Designing a minibinder against cobalamin adenosyltransferase

The site on this bacterial cobalamin adenosyltransferase poses a problem of mixed chemistry. Aromatic and aliphatic side chains lie beside charged ones across short helices and loops, so a binder must cover greasy surface while accommodating polar groups. The structures here are models, and every effect on binding is a prediction drawn from them.

Target sequence: MRNFGRIVGTLVAGLLVSGALGSAHALDQKPVLSVEAAEKMALACDAYARSHSWKMNIAVLDDGGGLLYFRRDPASFRGSVDISINKAWTATQFGFPSRVFGEMIVKRAEGIQYTPRLIIFPGGLPVKAGDLLIGGIGVSGATGDQDEECAKVGLEAAKDLLK

Starting binder, 91 residues: MKIYNFEGFKIIEQGGKWWAFLAYDEEDVIVVVAKTLEETKKVAKKALKKVEEKGPPDTEEDPPEDAGQWILVQNKKTKKARIAPIEDFLK

Folding the sequences together gives this model.
Amino acid sequence: MRNFGRIVGTLVAGLLVSGALGSAHALDQKPVLSVEAAEKMALACDAYARSHSWKMNIAVLDDGGGLLYFRRDPASFRGSVDISINKAWTATQFGFPSRVFGEMIVKRAEGIQYTPRLIIFPGGLPVKAGDLLIGGIGVSGATGDQDEECAKVGLEAAKDLLK
Amino acid sequence: MKIYNFEGFKIIEQGGKWWAFLAYDEEDVIVVVAKTLEETKKVAKKALKKVEEKGPPDTEEDPPEDAGQWILVQNKKTKKARIAPIEDFLK
């Protein structure tokens, strides 16, 4: 007649112990940008670019600056390969669009533009989950504004995968 | 090149200056430029605290040509960048 109460009490005590152990981590936890989200961004940008006859190289980096996904259009100019990667790197490392360097910072104080890999023109955008910086997307092959437009299309297409 | 992390800022040395950057929100970027790493950290921390308490400064002044320490805070609502002597942020 009291077996139900003892079973429930035991389960509650077990859950409390498990909950306490789960909250005592020696390592921090963070979301990371998945290759699936990176691919979705790149394919959406590529489809958009193709609809406008733009030839785009598209790079997605994780928050550590590692190349997570790269889509090359062989018809794009050769220099845009490294440029797209470095646009993504710039946005990943600093957490804001690459255009900010040229339009706001260098215009007021020169010097930062000589930083290795740093791109000061449009086409690099940070990838975020809420307020958390988790990577960057970089696009090159058309004008800087068109490159950034493509990157925005990629981000919008993947927004549900970014939380 | 080495990138330092401090209070959410990214800090690098470039061109004999120290640069600190923070994407404060979707619309605003805090930029601090100073002569030493210690000055950069001190100014960056004070600038962030001031922006959190009072919002971005409303003044539109170009820095002096020889300004060694300054803050850029972009307010995208006005679409203007603000650069001011550090003293204006610390009052």
């Amino acid at each position: 007649m009291r077996n139900f109460g003892r079973i429930v009490g035991t389960l509650v005590a077990g859950l409390l112990v498990s909950g306490a152990l789960g909250s005592a981590h020696a390592l921090d936890q963070k979301p990371v940008l998945s290759v699936e989200a990176a691919e979705k961004m790149a394919l959406a940008c590529d489809a958009y670019a193709r609809s406008h006859s733009w030839k785009m190289n598209i790079a997605v980096l994780d928050d550590g600056g590692g190349l997570l996904y790269f889509r090359r259009d062989p018809a794009s100019f050769r220099g845009s390969v490294d440029i797209s990667i470095n646009k993504a790197w710039t946005a990943t490392q600093f957490g804001f669009p690459s255009r900010v360097f040229g339009e706001m910072i260098v215009k007021r104080a020169e010097g930062i533009q000589y930083t290795p890999r740093l791109i000061i023109f449009p086409g690099g955008l940070p990838v975020k989950a809420g307020d958390l910086l988790i990577g960057g997307i970089g696009v090159s092959g058309a004008t800087g504004d068109q490159d950034e437009e493509c990157a925005k299309v990629g981000l919008e297409a993947a927004k549900d995968l970014l939380k | 090149m080495k990138i330092y992390n401090f209070e959410g800022f990214k800090i690098i040395e470039q061109g004999g200056k120290w640069w600190a950057f923070l994407a404060y929100d979707e619309e605003d970027v805090i930029v601090v430029v100073a002569k030493t790493l210690e000055e950069t950290k001190k100014v960056a921390k004070k600038a962030l605290k001031k922006v959190e308490e009072k919002g971005p400064p409303d003044t539109e002044e170009d820095p002096p040509e020889d300004a060694g320490q300054w803050i850029l805070v972009q307010n995208k609502k006005t679409k203007k960048a603000r650069i001011a002597p550090i003293e204006d942020f610390l009052k």

All replacements are in the binder, and each variant is built on and compared with the current lead, initially the starting design. Residues named here from Trp89 upward belong to the target, and lower numbers to the binder.

1. Q14L and I83V alter two strand positions, where Gln14 touches the target's Ile112 and Ile83 its Arg108. When we introduce both, the models show much looser binding. No reliable pose emerges, so contacts cannot explain the loss, and the starting design stays.

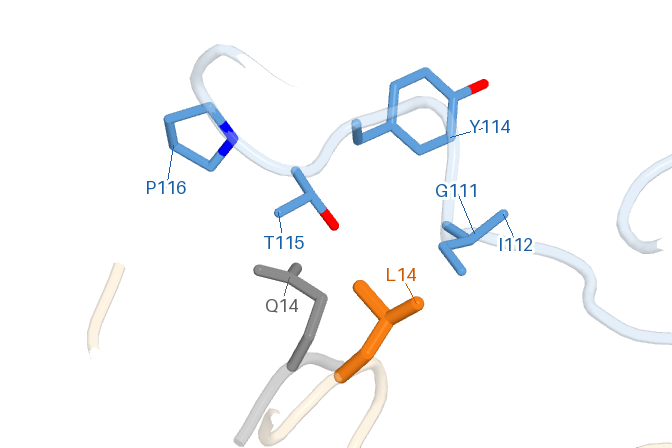
Q14L beside target Ile112, Tyr114 and Thr115, with the old side chain gray, the new one orange and the target's residues blue. Here and below, any dashes link polar atoms that lie close in one sampled model; some don't hold up in repeat predictions, and the text doesn't count them.

2. Q74F and I83K replace strand residues resting on the target's Met104 and Arg108, respectively. Predicted affinity goes up sharply, and this variant becomes the current lead. Phe74 spreads across Val100, Glu103 and Met104, while Lys83 keeps the Arg108 contact and hydrogen-bonds to its backbone. Broader coverage of the helix and a new polar anchor could both contribute.

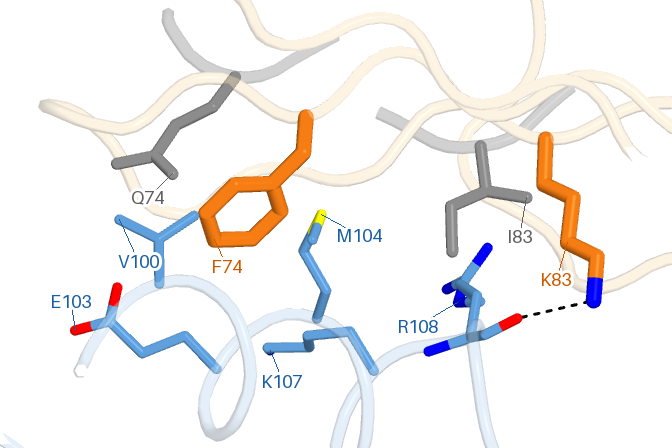
Q74F and I83K with target Val100, Glu103, Met104 and Arg108.

3. F74V and K83R revisit that ring on the target's Val100, Glu103 and Met104, and that lysine on Arg108. With both applied, binding is presumably much reduced, and neither is kept. Val74 reaches only Val100, and Arg83 retains the backbone hydrogen bond but not the packing. Valine is probably too short to span the helix face.

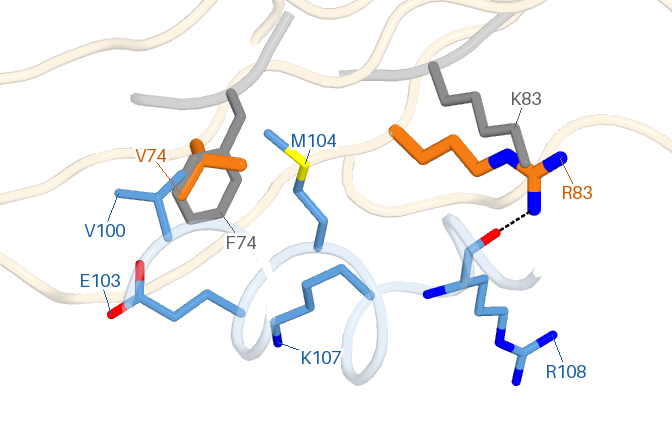
F74V and K83R with target Val100, Glu103, Met104 and Arg108.

4. K10E and K79Q change two strand lysines. Lys10 lies on the target's Gln93 and Phe94, and Lys79 forms a salt bridge with Glu103. Afterward, the computed affinity is far lower, so the lead stands. The pose shifts, Glu10 touches only Phe94, and Gln79 meets Glu103 without a charge to pair with it. Either lost interaction could be costly.

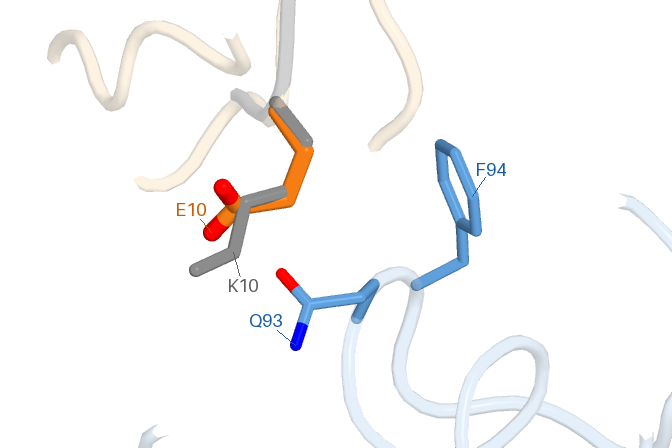
K10E near target Gln93 and Phe94.

5. I3V shortens a loop residue touching the target's Trp89 and Gln93, and A81Q enlarges a strand residue against Lys107 and Arg108. The variant is predicted to engage the target much less strongly than the lead does, and is dropped. Val3 only grazes Gln93, and Gln81 keeps Lys107 alone. Uncovering the tryptophan may matter, as may extra bulk at position 81.

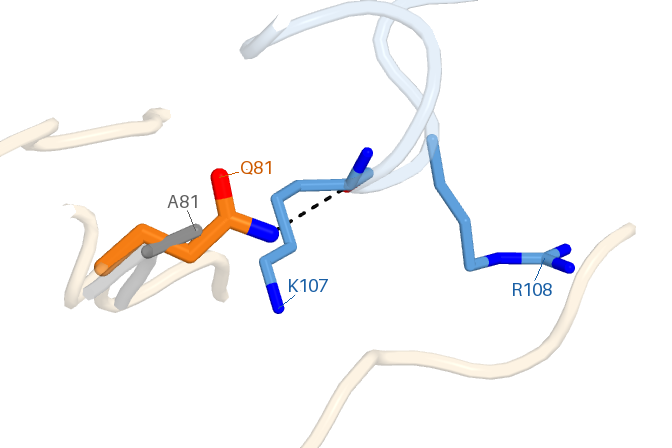
A81Q near target Lys107 and Arg108.

6. I3R puts a charge in place of the isoleucine on the target's Trp89 and Gln93, while A23G removes a strand methyl group resting on Gly95. In the models, the pair severely compromises affinity and is discarded. Arg3 hydrogen-bonds to Gln93 but leaves Trp89, and Gly23 merely brushes Phe96. One hydrogen bond apparently cannot repay the lost packing, and glycine may also loosen the strand.

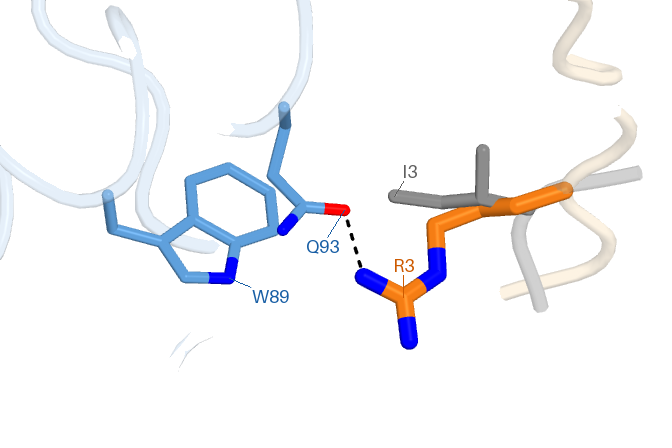
I3R with target Trp89 and Gln93.

7. V31I extends a strand residue touching the target's Met104, and F74R replaces the ring over Val100, Glu103 and Met104. If we introduce these, we expect far looser binding, so the lead is unchanged. In a shifted pose, Ile31 meets Ile105, while Arg74 scarcely reaches Met104 and forms no salt bridge with Glu103. A flexible cation seems a poor substitute for a flat hydrophobic ring.

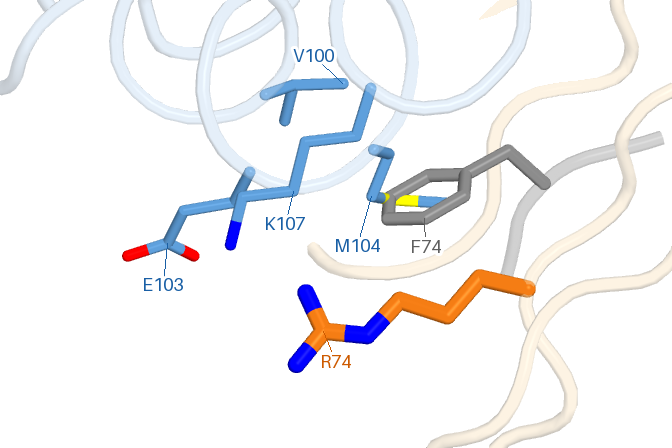
F74R with target Val100, Glu103, Met104 and Lys107.

8. K10R exchanges the lysine on the target's Gln93 and Phe94, and L72M the strand leucine on Met104. Predicted affinity goes up, making this the current lead. Arg10 keeps both contacts and adds a hydrogen bond to the Gln93 backbone, while Met72 extends from Met104 to Lys107 and Ala109. Both plausibly help by reaching further while preserving the original packing.

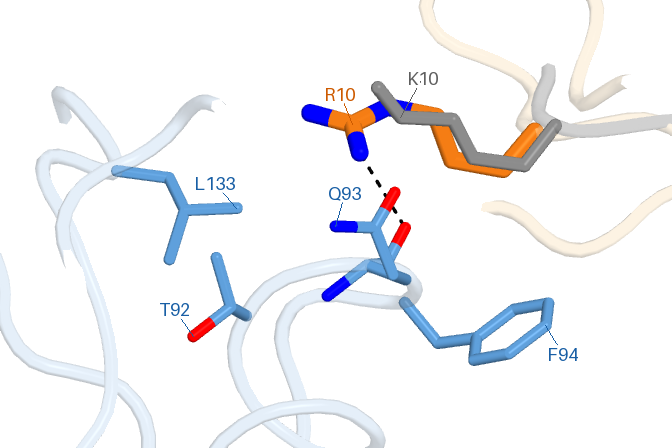
K10R among target Thr92, Gln93, Phe94 and Leu133.

9. I3T makes the residue on the target's Trp89 and Gln93 smaller and polar, while I12Y enlarges a strand residue on Phe94. With these applied, modeled binding is reduced, and both are set aside. Tyr12 holds Phe94 and gains packing and a hydrogen bond at Thr115, but Thr3 hardly contacts Gln93 and misses Trp89. Every replacement of Ile3 gives up that tryptophan, suggesting a shared cause.

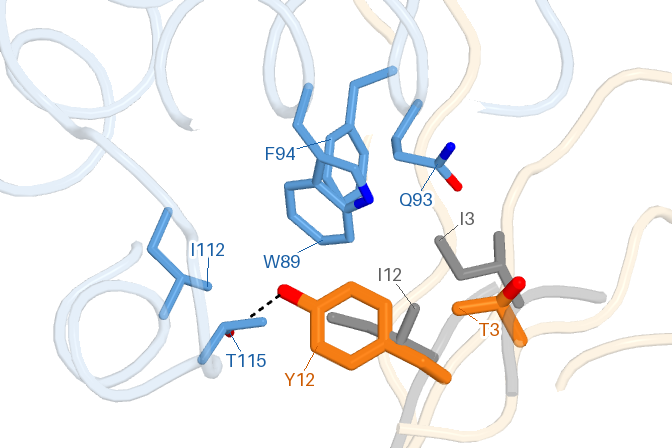
I12Y and I3T with target Trp89, Gln93, Phe94 and Thr115.

10. V31L changes the valine on the target's Met104, and E61D shortens a loop residue with no stable target contact. After these replacements, the predicted affinity is higher, and the variant takes over as lead. Leu31 only skims Ala109 and Asp61 stays off the target, so their own contacts do not explain the gain. The effect may be indirect: the binder's Val29 now meets Met104, Pro63 rests on Arg108, and the Pro64 backbone hydrogen-bonds to that arginine.

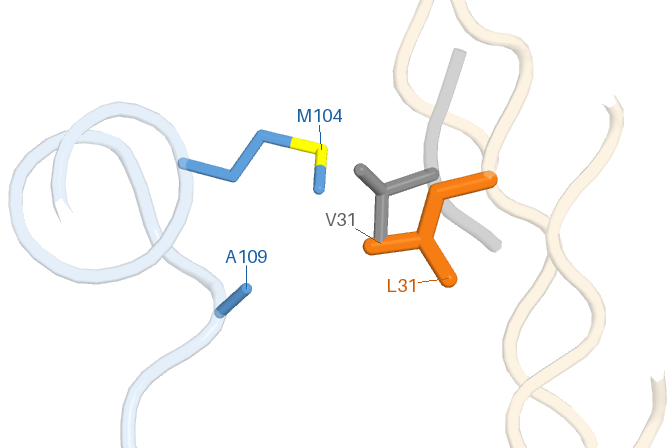
V31L near target Met104 and Ala109.

11. G55A alters a loop residue with no lasting target contact, and K79Q again replaces the lysine paired with the target's Glu103. The variant is computed to engage the target less strongly than the lead, which stays. Ala55 remains off the interface, and Gln79 trades the salt bridge for a neutral hydrogen bond. Both K79Q variants lose ground, consistent with a preference for positive charge here.

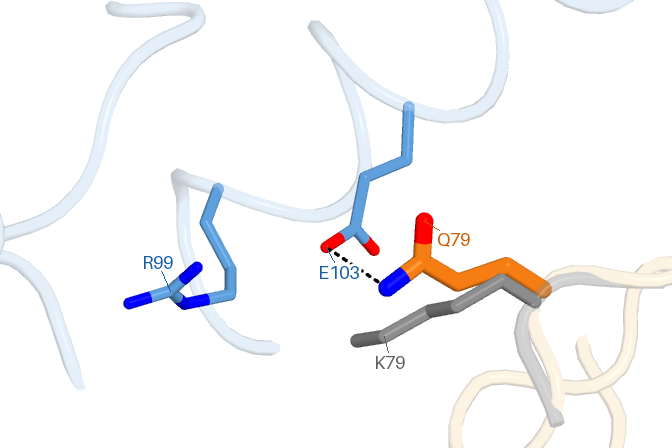
K79Q near target Arg99 and Glu103.

12. F21D replaces a strand ring nestled among the target's Phe94, Phe96, Phe101, Met104 and Ile112. P64D replaces the loop proline whose backbone bonds to Arg108. Together they badly compromise predicted affinity and are rejected. The variant has no dependable pose. Burying a carboxylate in so greasy a pocket is a likely penalty, though the loop may suffer too.

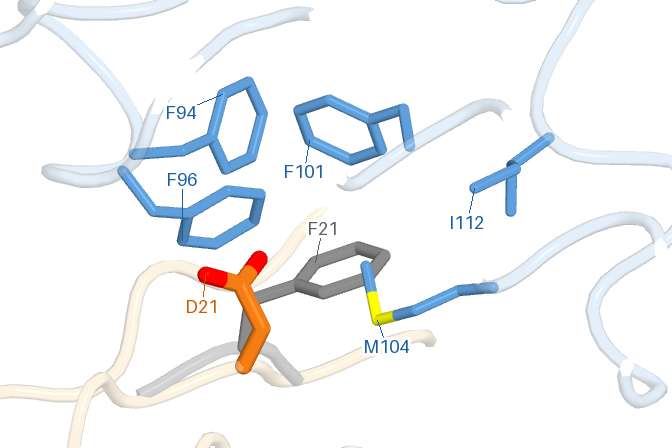
F21D laid onto the earlier design's pose, among target Phe94, Phe96, Phe101, Met104 and Ile112.

13. E27I changes a loop residue lacking steady target contact, and W70Y shrinks the strand aromatic against the target's Arg108. Introducing them gives looser binding in the models, so neither goes forward. Ile27 gains no contact, Tyr70 only brushes Arg108 and Ala109, and the binder's Asp62 and Pro63 let go of Arg108. The larger indole may help hold that arginine against the loop.

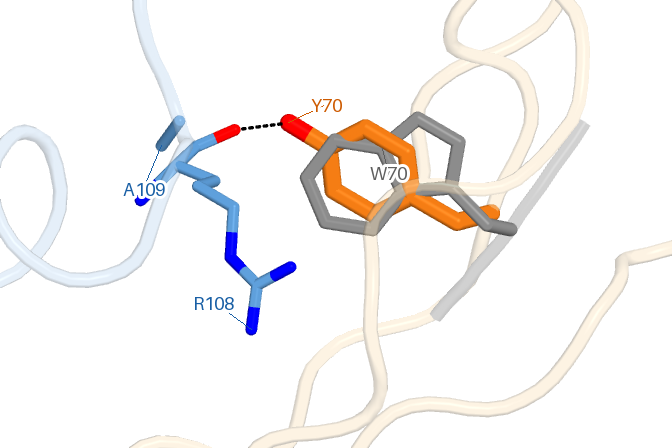
W70Y beside target Arg108 and Ala109.

14. F21L swaps the ring in the target's hydrophobic pocket for an aliphatic group, and A23I enlarges the alanine on Gly95. Predicted affinity goes down steeply, and the lead remains. Leu21 keeps the three phenylalanines and Ile112 but loses Met104, while Ile23 adds Phe96. Leucine may underfill the pocket, or isoleucine may crowd its rim.

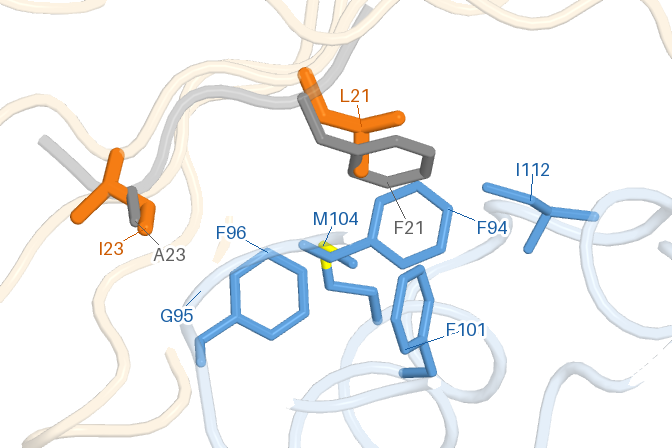
F21L and A23I with target Phe94, Gly95, Phe96, Phe101, Met104 and Ile112.

15. E27Q neutralizes the same noncontacting loop residue, and W70E puts an acid in place of the indole on the target's Arg108. With both applied, binding is presumably greatly reduced, and the pair is dropped. Neither new side chain holds a target contact, and the binder's Pro63 leaves Arg108. Opposite charge alone apparently cannot replace a broad surface for the arginine to lie on.

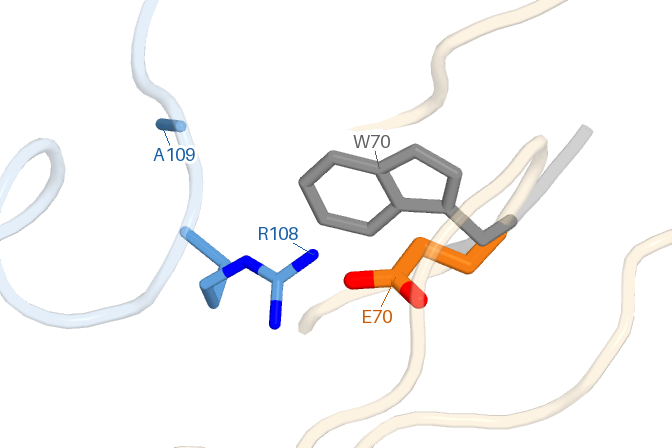
W70E near target Arg108 and Ala109.

16. F21M puts a flexible chain in place of the pocket ring, and N75Q lengthens a strand residue with no regular target contact. Afterward, the modeled affinity is lower, so the lead is retained. Met21 touches the target's Phe94, Phe96 and Phe101 but misses Met104 and Ile112, while Gln75 adds no contact. As with leucine, hydrophobicity without the ring's shape seems insufficient.

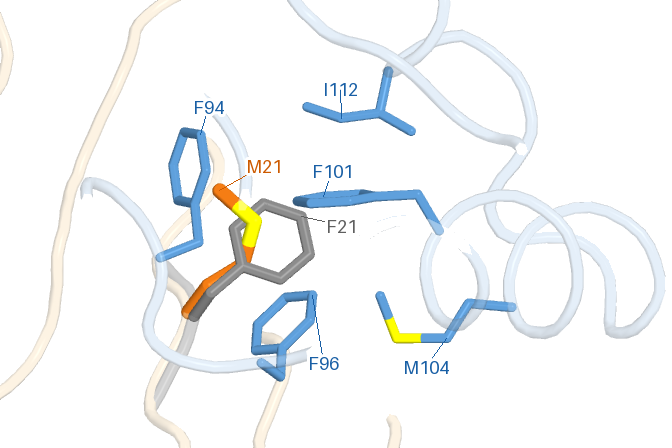
F21M among target Phe94, Phe96, Phe101, Met104 and Ile112.

17. W19H shrinks the strand tryptophan covering the target's Ala109 and Ile112, and E53M changes a helix residue outside the interface. The variant is expected to engage the target far less strongly than the lead, and is not kept. His19 touches only Ile112, Met53 stays clear, and the binder's Pro63, Pro64 and Trp70 all lose Arg108. The smaller ring probably covers too little of this target loop.

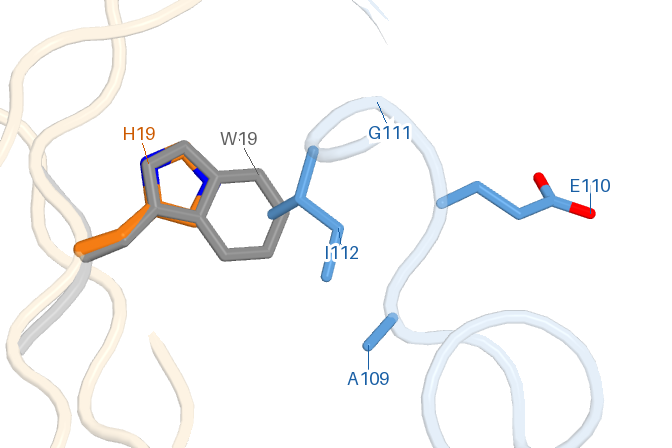
W19H beside target Ala109, Glu110, Gly111 and Ile112.

18. W19T and W70Y replace the tryptophans on the target's Ala109 and Ile112 and on its Arg108, respectively. The combination heavily compromises computed affinity, leaving the lead in place. Tyr70 rests on Ala109 and hydrogen-bonds to the backbone of Ala109 and Glu110, but Thr19 scarcely meets Ile112, and the binder's Pro63, Pro64 and Met72 lose Arg108. The fall exceeds that of variant 13, which also carries W70Y, suggesting that Trp19 matters in its own right.

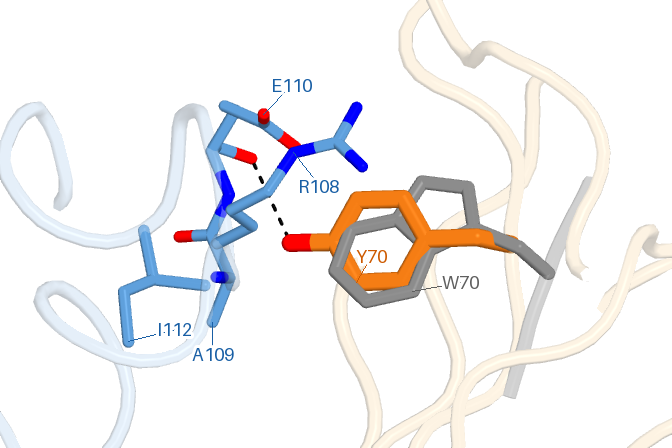
W70Y, with the old binder laid onto the new pose, near target Arg108, Ala109, Glu110 and Ile112.

The best design overall is variant 10, carrying K10R, V31L, E61D, L72M, Q74F and I83K. It is predicted to bind far better than the start, and its interface is modeled with confidence.

Final binder: MKIYNFEGFRIIEQGGKWWAFLAYDEEDVILVVAKTLEETKKVAKKALKKVEEKGPPDTEDDPPEDAGQWIMVFNKKTKKARKAPIEDFLK

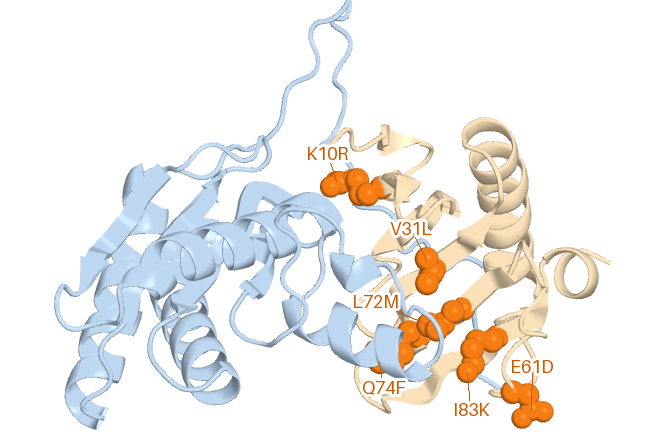
The final complex, with the target pale blue, the binder pale orange and side chains that differ from the start as orange spheres.

Because the replacements come in pairs, individual preferences remain inferences. The predictions favor broad hydrophobic coverage: the binder's Phe21 in the pocket formed by the target's Phe94, Phe96, Phe101, Met104 and Ile112, Phe74 across Val100, Glu103 and Met104, and a flexible Met72 alongside. They also favor Trp19 over the target's Ala109 and Ile112, Ile3 on Trp89, and Trp70 with the loop from Asp62 to Pro64 around Arg108.

At the edges, the models prefer long basic side chains that both pack and make polar contacts. The binder's Arg10 bonds to the target's Gln93 backbone, Lys79 pairs with Glu103, and Lys83 lies on Arg108, its backbone partner being Lys107 in the final model. Alanine appears to suit binder positions 23 and 81. The changes to avoid, on these predictions, are shrinking the aromatics, putting charge where a hydrophobic group packs, neutralizing Lys79, and giving up packing to gain a hydrogen bond.